# Designing an antibody Fv against a DUF3024 domain-containing protein

This site on a DUF3024 domain-containing protein from Actinomycetota mixes greasy and charged chemistry. A helix presents I104 and I105, and the surrounding strands and loops add I73, P76, V82 and L48, but among them lie acids such as D75 and D109. A binder has to cover the hydrocarbon without stripping water from a carboxylate and leaving it unpaired.

Nothing here is measured: all structures and all effects on binding are computed predictions.

Target sequence: MPVPPERLKERIAYIVNHHGTQHRPRLEEVTITWRGSFGYLIAWDGFLPGMNEQIKLCRIEYLGDDEEWGFAIYDPATETYVPSQLTTGRDTGHPTEAFDTAAIIHLADYTA

Starting Fv: VH: QVQLVQSGAEVKKPGASVKVSCKAFGYTFAKRNMHWVRQAPGQGLEWVGWITPYDGGTNYAQKFQGRVTMTRDTSISTAYMELSRLRSDDTAVYYCARSDSPRGILDIWGQGTMVTVSS VL: DIQMTQSPSSVSASVGDRVTIACRASESVLNALNWYQQRPGKAPQLLIYAISFLQSGVPSRFSGSGSGTDFTLTINSLQPEDFATYYCQQFLITPYTFGGGTKLEIK

Structure prediction before any mutation:
């Protein structure tokens, strides 16, 4: 399984954080925790000062292509990541598309 | 144990107002949006709106804009919905429901409050 | 507003049957689709969220599928407690809207 280069990890983390906080300005931050080929997207709730909450969104998988990543959405009922389609109907896409897909489910109350 | 407990049934005349309460137990009231959904007798479910308990921000369905007011008292973990200028087609069971915030998934519901509007 | 249309409005079935309930949105709701169960005289309860994810405590005989505008709730091997009304609900755009309901009755 290919592992994303360190420079790619840094670039993707920056892009996802910028994209996420721009489209959901109530968020403090969006971070990625990396493990092997996987990146785990987490939103940090800054809307309620002093009550910051970690919100698990999704897992992306590096497939050797900077633009096409695997996608699994976080299921809080089972505490697992479930392979799922992006809103485009595809199984793979860009990490910002992964954020958007997960945000519909996990950040719905923050759309305003 | 997480639960929502609503105030009792109300009978009102057209033109009056009603205020329904919803007391939350077993979770951090401020962290989760509270939605209101109504159901006319023998009919389906209709979303009325939501309140964010931390700051009191609201989002109302357009058909209720100007007639509904949602408020809360965080010191007693209670949300309120007030509907004014009542008419007979406002007769319904009114439910409060907690969102699984930040998600728009209504995971815990109150028992419902019957509001009857008749002359 | 996004209209949600359920079919059939009612269905009669026996314990042990497999039942399929359809929900159609007037425009794409992406993955923002929930299913609720309402037993007579009770508040609704969440069954399935985001098309296919079972809420905690929901039996595996319930499943959801679909995408975009067309969604299906399936109940395998009906049990006596499954005779209820089922509602789909979109949560992509406010006002959140529900389907008209499908009443599942004992044959």
């Amino acid at each position: 399984m290919p592992v994303p280069p360190e420079r790619l990890k840094e670039r993707i983390a920056y892009i996802v954080n910028h994209h996420g906080t721009q489209h959901r300005p109530r968020l403090e931050e969006v971070t990625i925790t990396w493990r092997g080929s996987f990146g785990y997207l987490i939103a940090w709730d800054g809307f309620l000062p002093g009550m910051n909450e970690q919100i698990k969104l999704c897992r992306i998988e590096y497939l050797g292509d900077d633009e096409e990543w695997g996608f699994a959405i976080y299921d809080p009922a089972t505490e697992t990541y479930v392979p799922s389609q992006l809103t485009t109907g595809r199984d793979t896409g860009h990490p910002t598309e992964a954020f958007d897909t997960a945000a519909i489910i996990h950040l719905a109350d923050y759309t305003a | 144990q997480v639960q929502l407990v609503q105030s009792g049934a109300e009978v009102k005349k057209p033109g009056a107002s009603v205020k329904v309460s919803c007391k939350a137990f077993g979770y951090t009231f401020a962290k989760r949006n509270m939605h209101w959904v109504r159901q006319a007798p023998g009919q389906g479910l209709e979303w009325v709106g939501w309140i964010t308990p931390y700051d009191g921000g609201t989002n109302y369905a357009q058909k209720f804009q100007g007639r509904v007011t949602m408020t809360r008292d965080t010191s007693i973990s209670t949300a309120y919905m007030e509907l004014s200028r009542l008419r007979s087609d406002d007769t319904a069971v009114y439910y409060c429901a907690r969102s699984d915030s930040p998600r728009g998934i209504l995971d815990i519901w109150g028992q419902g409050t019957m509001v009857t509007v008749s002359s | 507003d996004i209209q949600m249309t359920q079919s059939p409005s009612s269905v009669s079935a026996s314990v042990g049957d497999r039942v399929t309930i359809a929900c159609r949105a007037s425009e794409s709701v992406l993955n923002a689709l929930n299913w609720y169960q309402q037993r007579p005289g009770k508040a609704p309860q969440l069954l399935i969220y985001a098309i296919s994810f079972l809420q905690s405590g929901v039996p595996s005989r319930f499943s959801g599928s679909g995408s975009g505008t067309d969604f299906t709730l399936t109940i395998n091997s009906l049990q006596p407690e499954d005779f209820a009304t089922y509602y789909c609900q979109q949560f992509l755009i406010t006002p959140y809207t529900f389907g008209g309901g499908t009443k599942l009755e004992i044959k």

Binder residues carry HC or LC for the heavy or light chain, and unprefixed residues belong to the target. Numbering runs sequentially along each chain and follows no antibody scheme. Each mutant is built on, and compared with, the best design so far, called the reference.

## The flanking loops and the tip of CDR-H3

The first mutant combines HC N33->F, HC Y54->R and LC F53->W. In the reference, HC N33 in CDR-H1 hydrogen-bonds to D109, HC Y54 in CDR-H2 lies against L48 and P49, and LC F53 in CDR-L2 covers I73 and V82. The mutant is far inferior by the score and has no reliably predicted pose. Taking a polar partner from D109 is a plausible cost, but any of the swaps could be responsible.

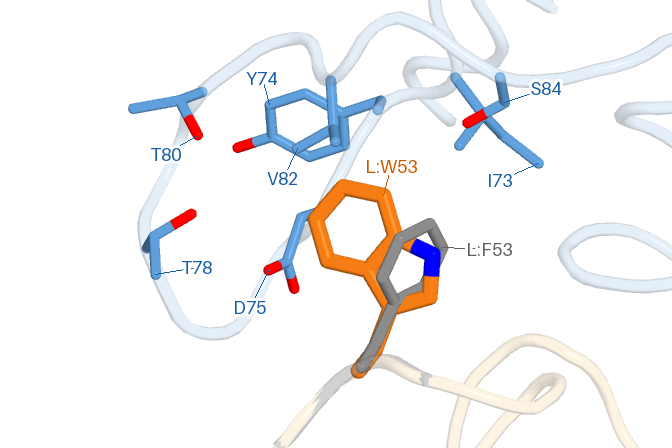
LC F53->W near I73, D75 and V82, with the mutant laid onto the reference pose, the old side chain gray, the new one orange and target residues blue. Each close-up shows one of several predicted models, with close polar atoms joined by dashes; some don't hold up in repeat predictions, and the text doesn't count them.

HC Y54->L comes with LC F91->I and LC L92->I in CDR-L3. HC Y54 touches L48 and P49, LC F91 rests on I105 and A108, and LC L92 meets I104. By the score, this combination is inferior, and its placement on the target is uncertain. All the new side chains are hydrophobic, which suggests that shape matters at one or more of these positions.

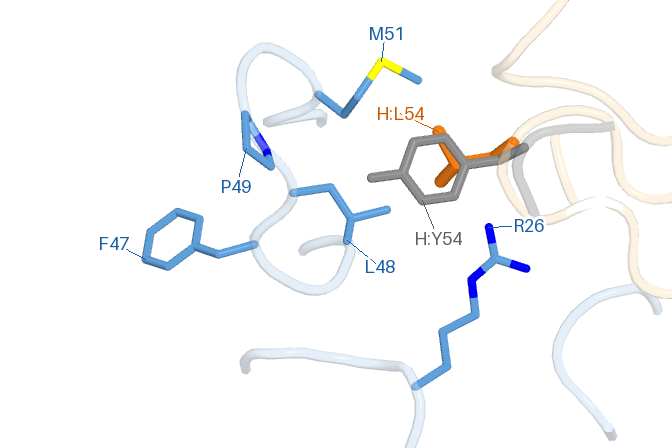
HC Y54->L beside F47, L48 and P49.

Another mutant carries HC A30->T, HC G57->D and HC R103->S. HC A30 grazes L48 and HC G57 has no lasting contact, while HC R103 in CDR-H3 lies along P76, I105 and H106 and hydrogen-bonds to H106. The result is far inferior by the score, with no dependable pose. The arginine has the most contact to lose, though this mutant cannot isolate its effect.

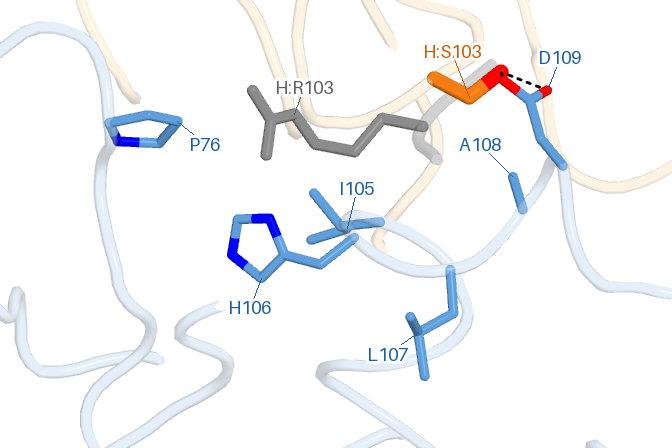
HC R103->S near P76, I105, H106 and D109.

HC R103->V is combined with LC A32->V and LC F53->W. These swaps alter the arginine on H106, a CDR-L1 alanine that just reaches I104, and the ring over I73 and V82. This mutant is also far inferior by the score and finds no clear position on the target. Valine has neither the reach nor the hydrogen-bond donors of arginine, and the larger LC residues may add crowding.

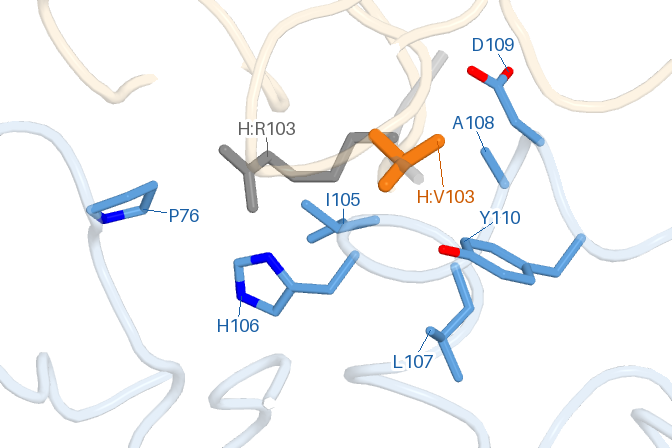
HC R103->V among P76, I105, H106 and Y110.

HC R103->S is then made alone, shortening the side chain that contacts P76, I105 and H106. The single swap is far inferior by the score, and no trustworthy pose emerges. Losing this arginine is therefore enough to upset the modelled complex, probably because serine cannot span the distance to its partners.

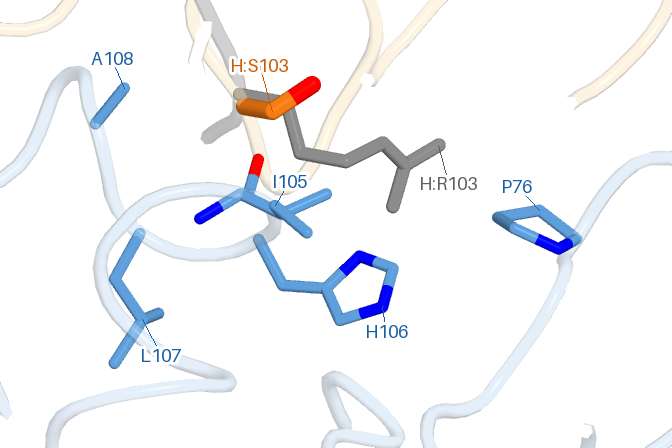
HC R103->S with P76, I105 and H106.

## CDR-H1, CDR-H3 and the target's acids

The next mutant joins HC K31->R in CDR-H1 with HC S99->T and HC I105->T in CDR-H3. HC K31 leans on L48 and M51, HC S99 hydrogen-bonds to D109, and HC I105 only brushes the target's own I105. It is far superior by the score and becomes the reference, carrying all three swaps forward.

HC R31 keeps the lysine's packing and adds salt bridges to D45 and E53, plus a hydrogen bond to the M51 backbone. HC T99 hardly reaches D109, and HC T105 has no stable contact. CDR-H3 also resettles: HC S101 and HC P102 meet P76, and HC P102 gains I105 while giving up I55, L107 and its backbone bond to A108. The likeliest source of the gain is the broad guanidinium group, which can serve several acceptors at once, but the swaps are not tested separately.

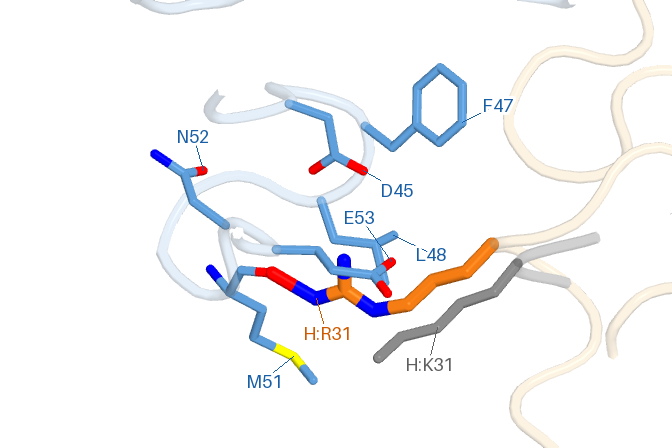
HC K31->R amid D45, L48, M51 and E53.

HC R103->E reverses a charge. In the new reference, this arginine forms salt bridges with E53 and D109, contacts H106, hydrogen-bonds to Y110 and pairs its backbone with that of I105. By the score the mutant is far inferior, and its pose is unresolved. A carboxylate here would lose the salt bridges and probably repel both acids.

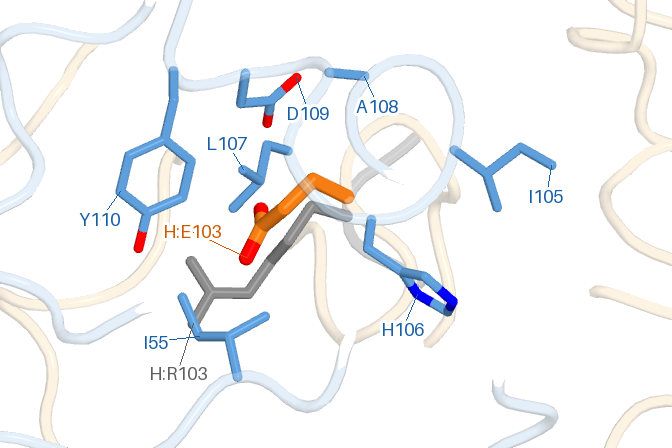
HC R103->E near H106, D109 and Y110.

## The light chain and CDR-H3 around the helix

LC I93->S changes a CDR-L3 residue that makes no persistent contact with the target. The mutant is superior by the score, and the swap joins the reference. The serine makes no persistent contact either, so the contacts do not explain the gain.

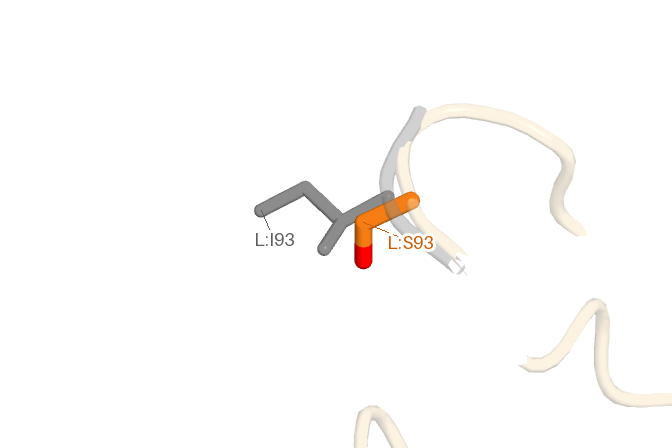
LC I93->S, with no target residue close enough to draw.

HC R32->N, LC N31->M and LC Y49->I are tried together. HC R32 forms a salt bridge with E53, and LC N31 in CDR-L1 touches I105. The framework residue LC Y49 rests on P76 and A77 and hydrogen-bonds to D75 and the A77 backbone. This mutant is inferior by the score.

HC N32 and LC I49 both fall out of steady contact, whereas LC M31 reaches T101 as well as I105. CDR-H3 loses packing on P76 and I105, although HC T99 gains a hydrogen bond to D109 and HC P102 regains I55. The lost polar interactions probably outweigh the new contacts.

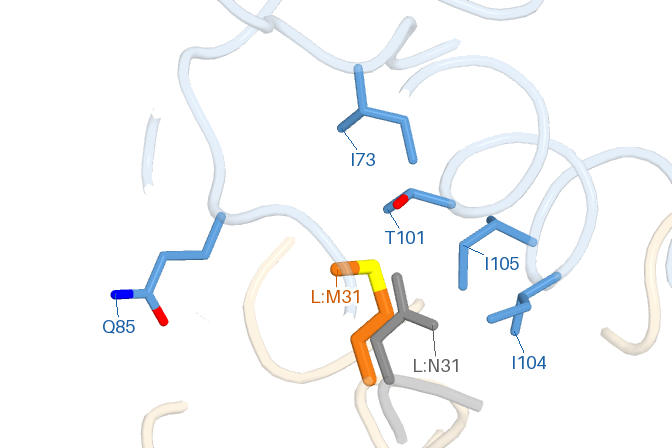
LC N31->M facing T101, I104 and I105.

HC R103->S is made again on the present reference, where the arginine pairs with E53, lies against I55, H106 and Y110, and hydrogen-bonds to Y110 and the I105 backbone. The swap is inferior by the score. This time a pose persists, but the serine only skims I105, H106, A108 and D109. HC N33 loses its hydrogen bond to D109, HC W50 its packing there, and HC S101 its contact with P76. The penalty is smaller than before, perhaps because the rest of the interface now offers more support.

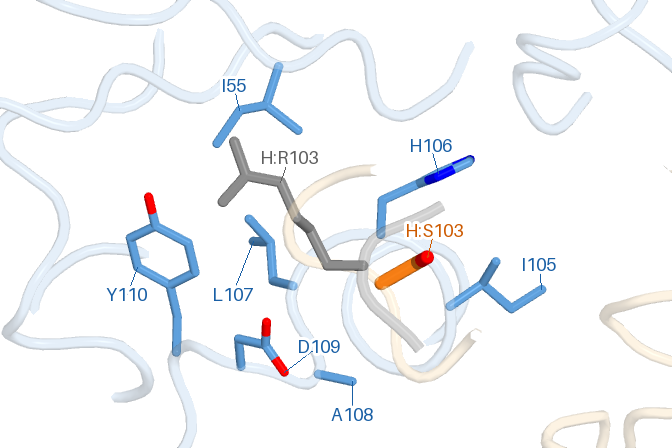
HC R103->S beside I55, H106, D109 and Y110.

HC D107->R in CDR-H3 is combined with LC N31->L and with LC T94->K in CDR-L3. Of the old residues, only LC N31 has a steady contact, with I105. Superior by the score, this mutant becomes the reference with all three swaps.

LC L31 covers T101 and I105, a sensible place for a nonpolar side chain, and LC K94 reaches out to hydrogen-bond with T111 and the A112 backbone. HC R107 has no steady partner, though its charge may suit an acidic site. Meanwhile D109 trades a hydrogen bond from HC N33 for a salt bridge with HC R103. The credit cannot be assigned to any one swap.

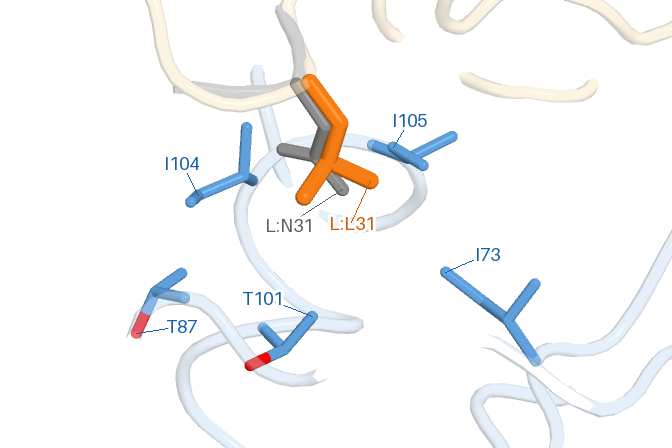
LC N31->L next to T101, I104 and I105.

## CDR-H2, CDR-L2 and the strand surface

HC T52->F in CDR-H2 accompanies LC A50->L and LC L54->T in CDR-L2. LC A50 sits on I105, while HC T52 and LC L54 make glancing contact with R26 and A77, respectively. The combination is far inferior by the score.

HC F52 gains packing on R26 and F47, and other HC contacts appear at M51, R26 and D109. However, LC L50 meets P76 instead of I105, LC T54 has no steady contact, and CDR-H3 loses packing on P76 and I105. The added bulk may shift the Fv, gaining contacts at the edge at the expense of the centre.

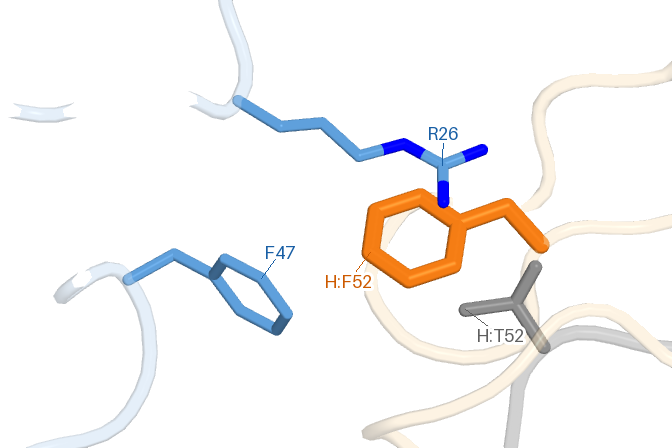
HC T52->F with R26 and F47.

LC F53->Y, LC F91->L and LC K94->R are each chemically conservative. LC F53 covers I73, D75 and V82, LC F91 contacts I105 and A108, and LC K94 bonds to T111 and A112. Together they are far inferior by the score, leaving no convincing pose. Both mutants that replace the LC F91 ring with an aliphatic group lose ground, although neither isolates that swap.

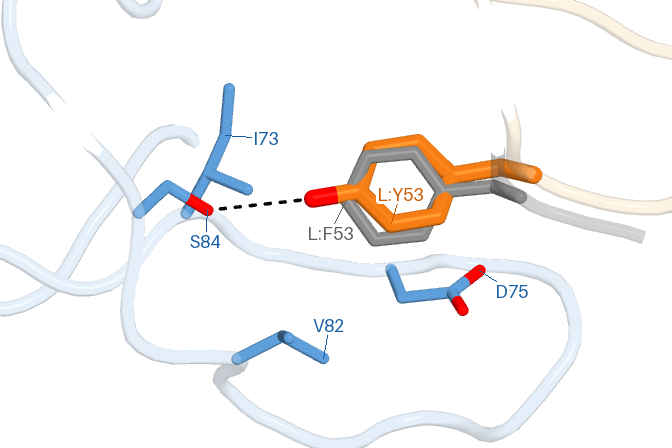
LC F53->Y over I73, D75, V82 and S84.

LC A50->Y, made alone, puts a ring where a methyl group touches I105. The mutant proves far inferior by the score. The tyrosine keeps I105 and adds I73, so lost contact does not explain the result. Together with the earlier leucine mutant, it suggests that a small residue here lets the light chain sit close to the helix.

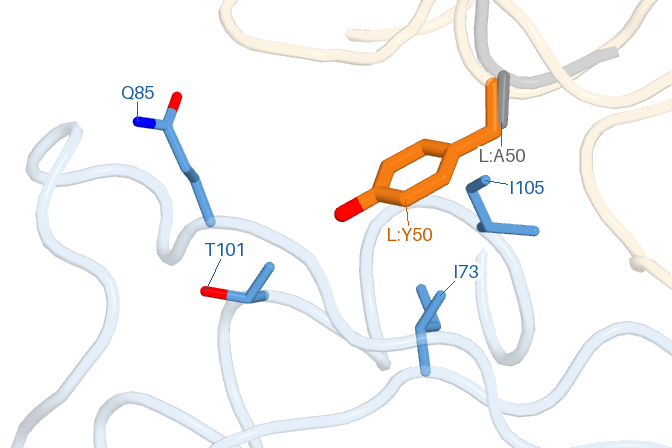
LC A50->Y near I73, T101 and I105.

LC F53->Y by itself adds only a hydroxyl to the ring on I73, D75 and V82. By the score, it is far inferior. The tyrosine retains I73 and V82 and hydrogen-bonds to S84, but it leaves D75, and LC Y49 loses both its packing and its backbone bond at A77. Accommodating the hydroxyl appears to disturb the neighbours by more than the new bond repays.

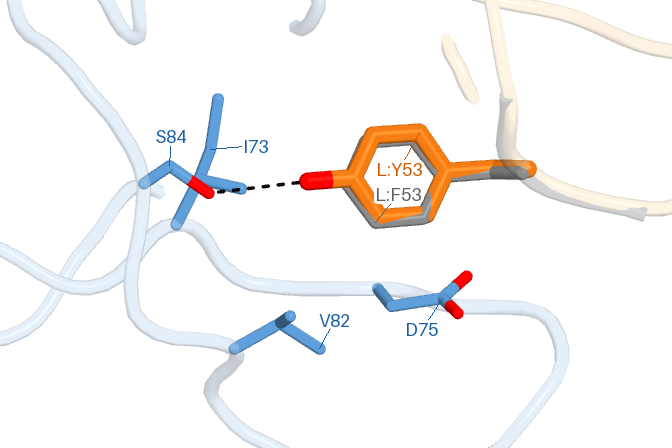
LC F53->Y alongside I73, D75, V82 and S84.

## CDR-H1 and the contacts on the helix

HC A30->T and HC R31->K are combined with LC L31->Y. HC A30 grazes F47, and LC L31 covers T101 and I105. HC R31 contacts L48, bonds to the M51 backbone and pairs with E53. The mutant is far inferior by the score.

HC K31 keeps only L48, and HC T30 lightly brushes F47 and L48. LC Y31 holds its helix contacts and adds packing and a backbone hydrogen bond at Q85, while HC R103 gains a backbone bond to I105. Lysine's failure to reproduce the arginine's polar contacts is a likely cause, though the other swaps may contribute.

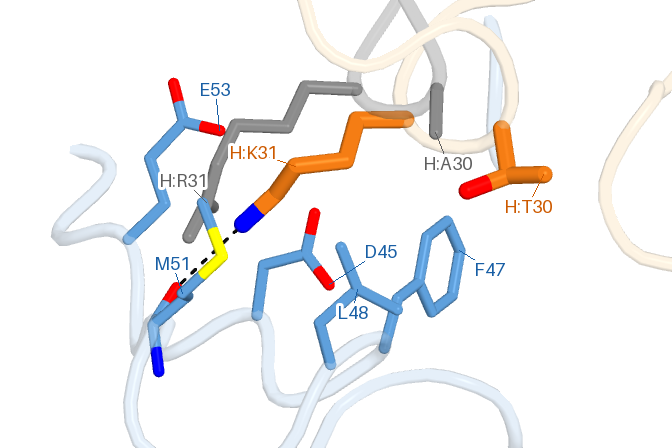
HC R31->K and HC A30->T near F47, L48, M51 and E53.

HC R31->K is also tried with HC P102->T and LC F53->R. HC R31 engages L48, M51 and E53, HC P102 nestles against P76, I105 and H106, and LC F53 lies over I73, D75 and V82. This set is far inferior by the score and cannot be placed on the target with confidence. It plausibly weakens three areas at once by removing the guanidinium at E53, loosening CDR-H3 and putting a charge on a largely nonpolar patch.

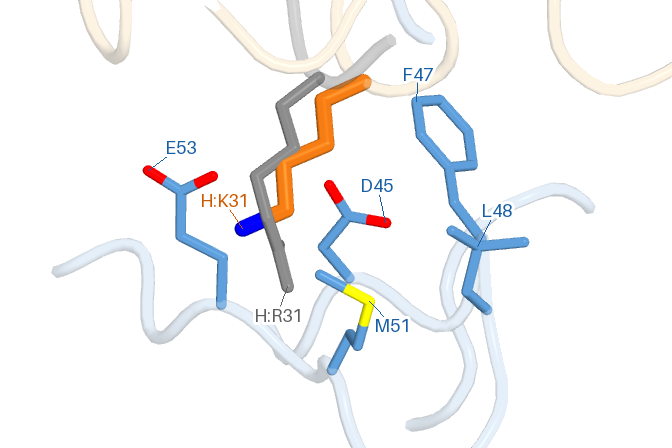
HC R31->K beside D45, L48, M51 and E53.

## The whole interface

The best design is the reference established by HC D107->R, LC N31->L and LC T94->K, which also carries HC K31->R, HC S99->T, HC I105->T and LC I93->S. It is far superior to the starting Fv by the score, and its interface is predicted with confidence.

Final Fv: VH: QVQLVQSGAEVKKPGASVKVSCKAFGYTFARRNMHWVRQAPGQGLEWVGWITPYDGGTNYAQKFQGRVTMTRDTSISTAYMELSRLRSDDTAVYYCARTDSPRGTLRIWGQGTMVTVSS VL: DIQMTQSPSSVSASVGDRVTIACRASESVLLALNWYQQRPGKAPQLLIYAISFLQSGVPSRFSGSGSGTDFTLTINSLQPEDFATYYCQQFLSKPYTFGGGTKLEIK

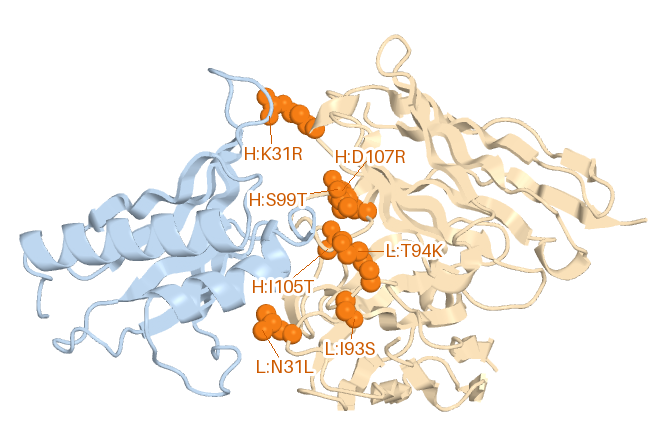
The whole final complex, with the target pale blue, the binder pale orange and side chains that differ from the start as orange spheres.

The predictions favor long, positively charged side chains facing the target's acids. The firmest case is HC R103, which spans E53 and D109 and bonds to Y110. HC R31 and HC R32 also pair with E53, although their support comes from combined swaps. In the final model, HC T99 hydrogen-bonds to D109, and HC D55 pairs with R26.

Over the helix and the adjoining surface, the predictions favor closely fitted nonpolar groups. Single swaps support a small alanine at LC 50 and a plain phenylalanine at LC 53. HC P102, LC L30, LC L31, LC F91 and LC L92 complete the modelled cover of I104 and I105. At the margins, LC Y49 supplies hydrogen bonds to D75 and A77, and LC K94 to T111 and A112.

The predictions argue against shortening HC R103 or reversing its charge, enlarging LC A50, or adding even a hydroxyl to LC F53. Less directly, they argue against lysine at HC 31 and against losing the rings of LC Y49 and LC F91. Extra contacts at the edge are not expected to help binding if they disturb the packing around P76, A77 and I105.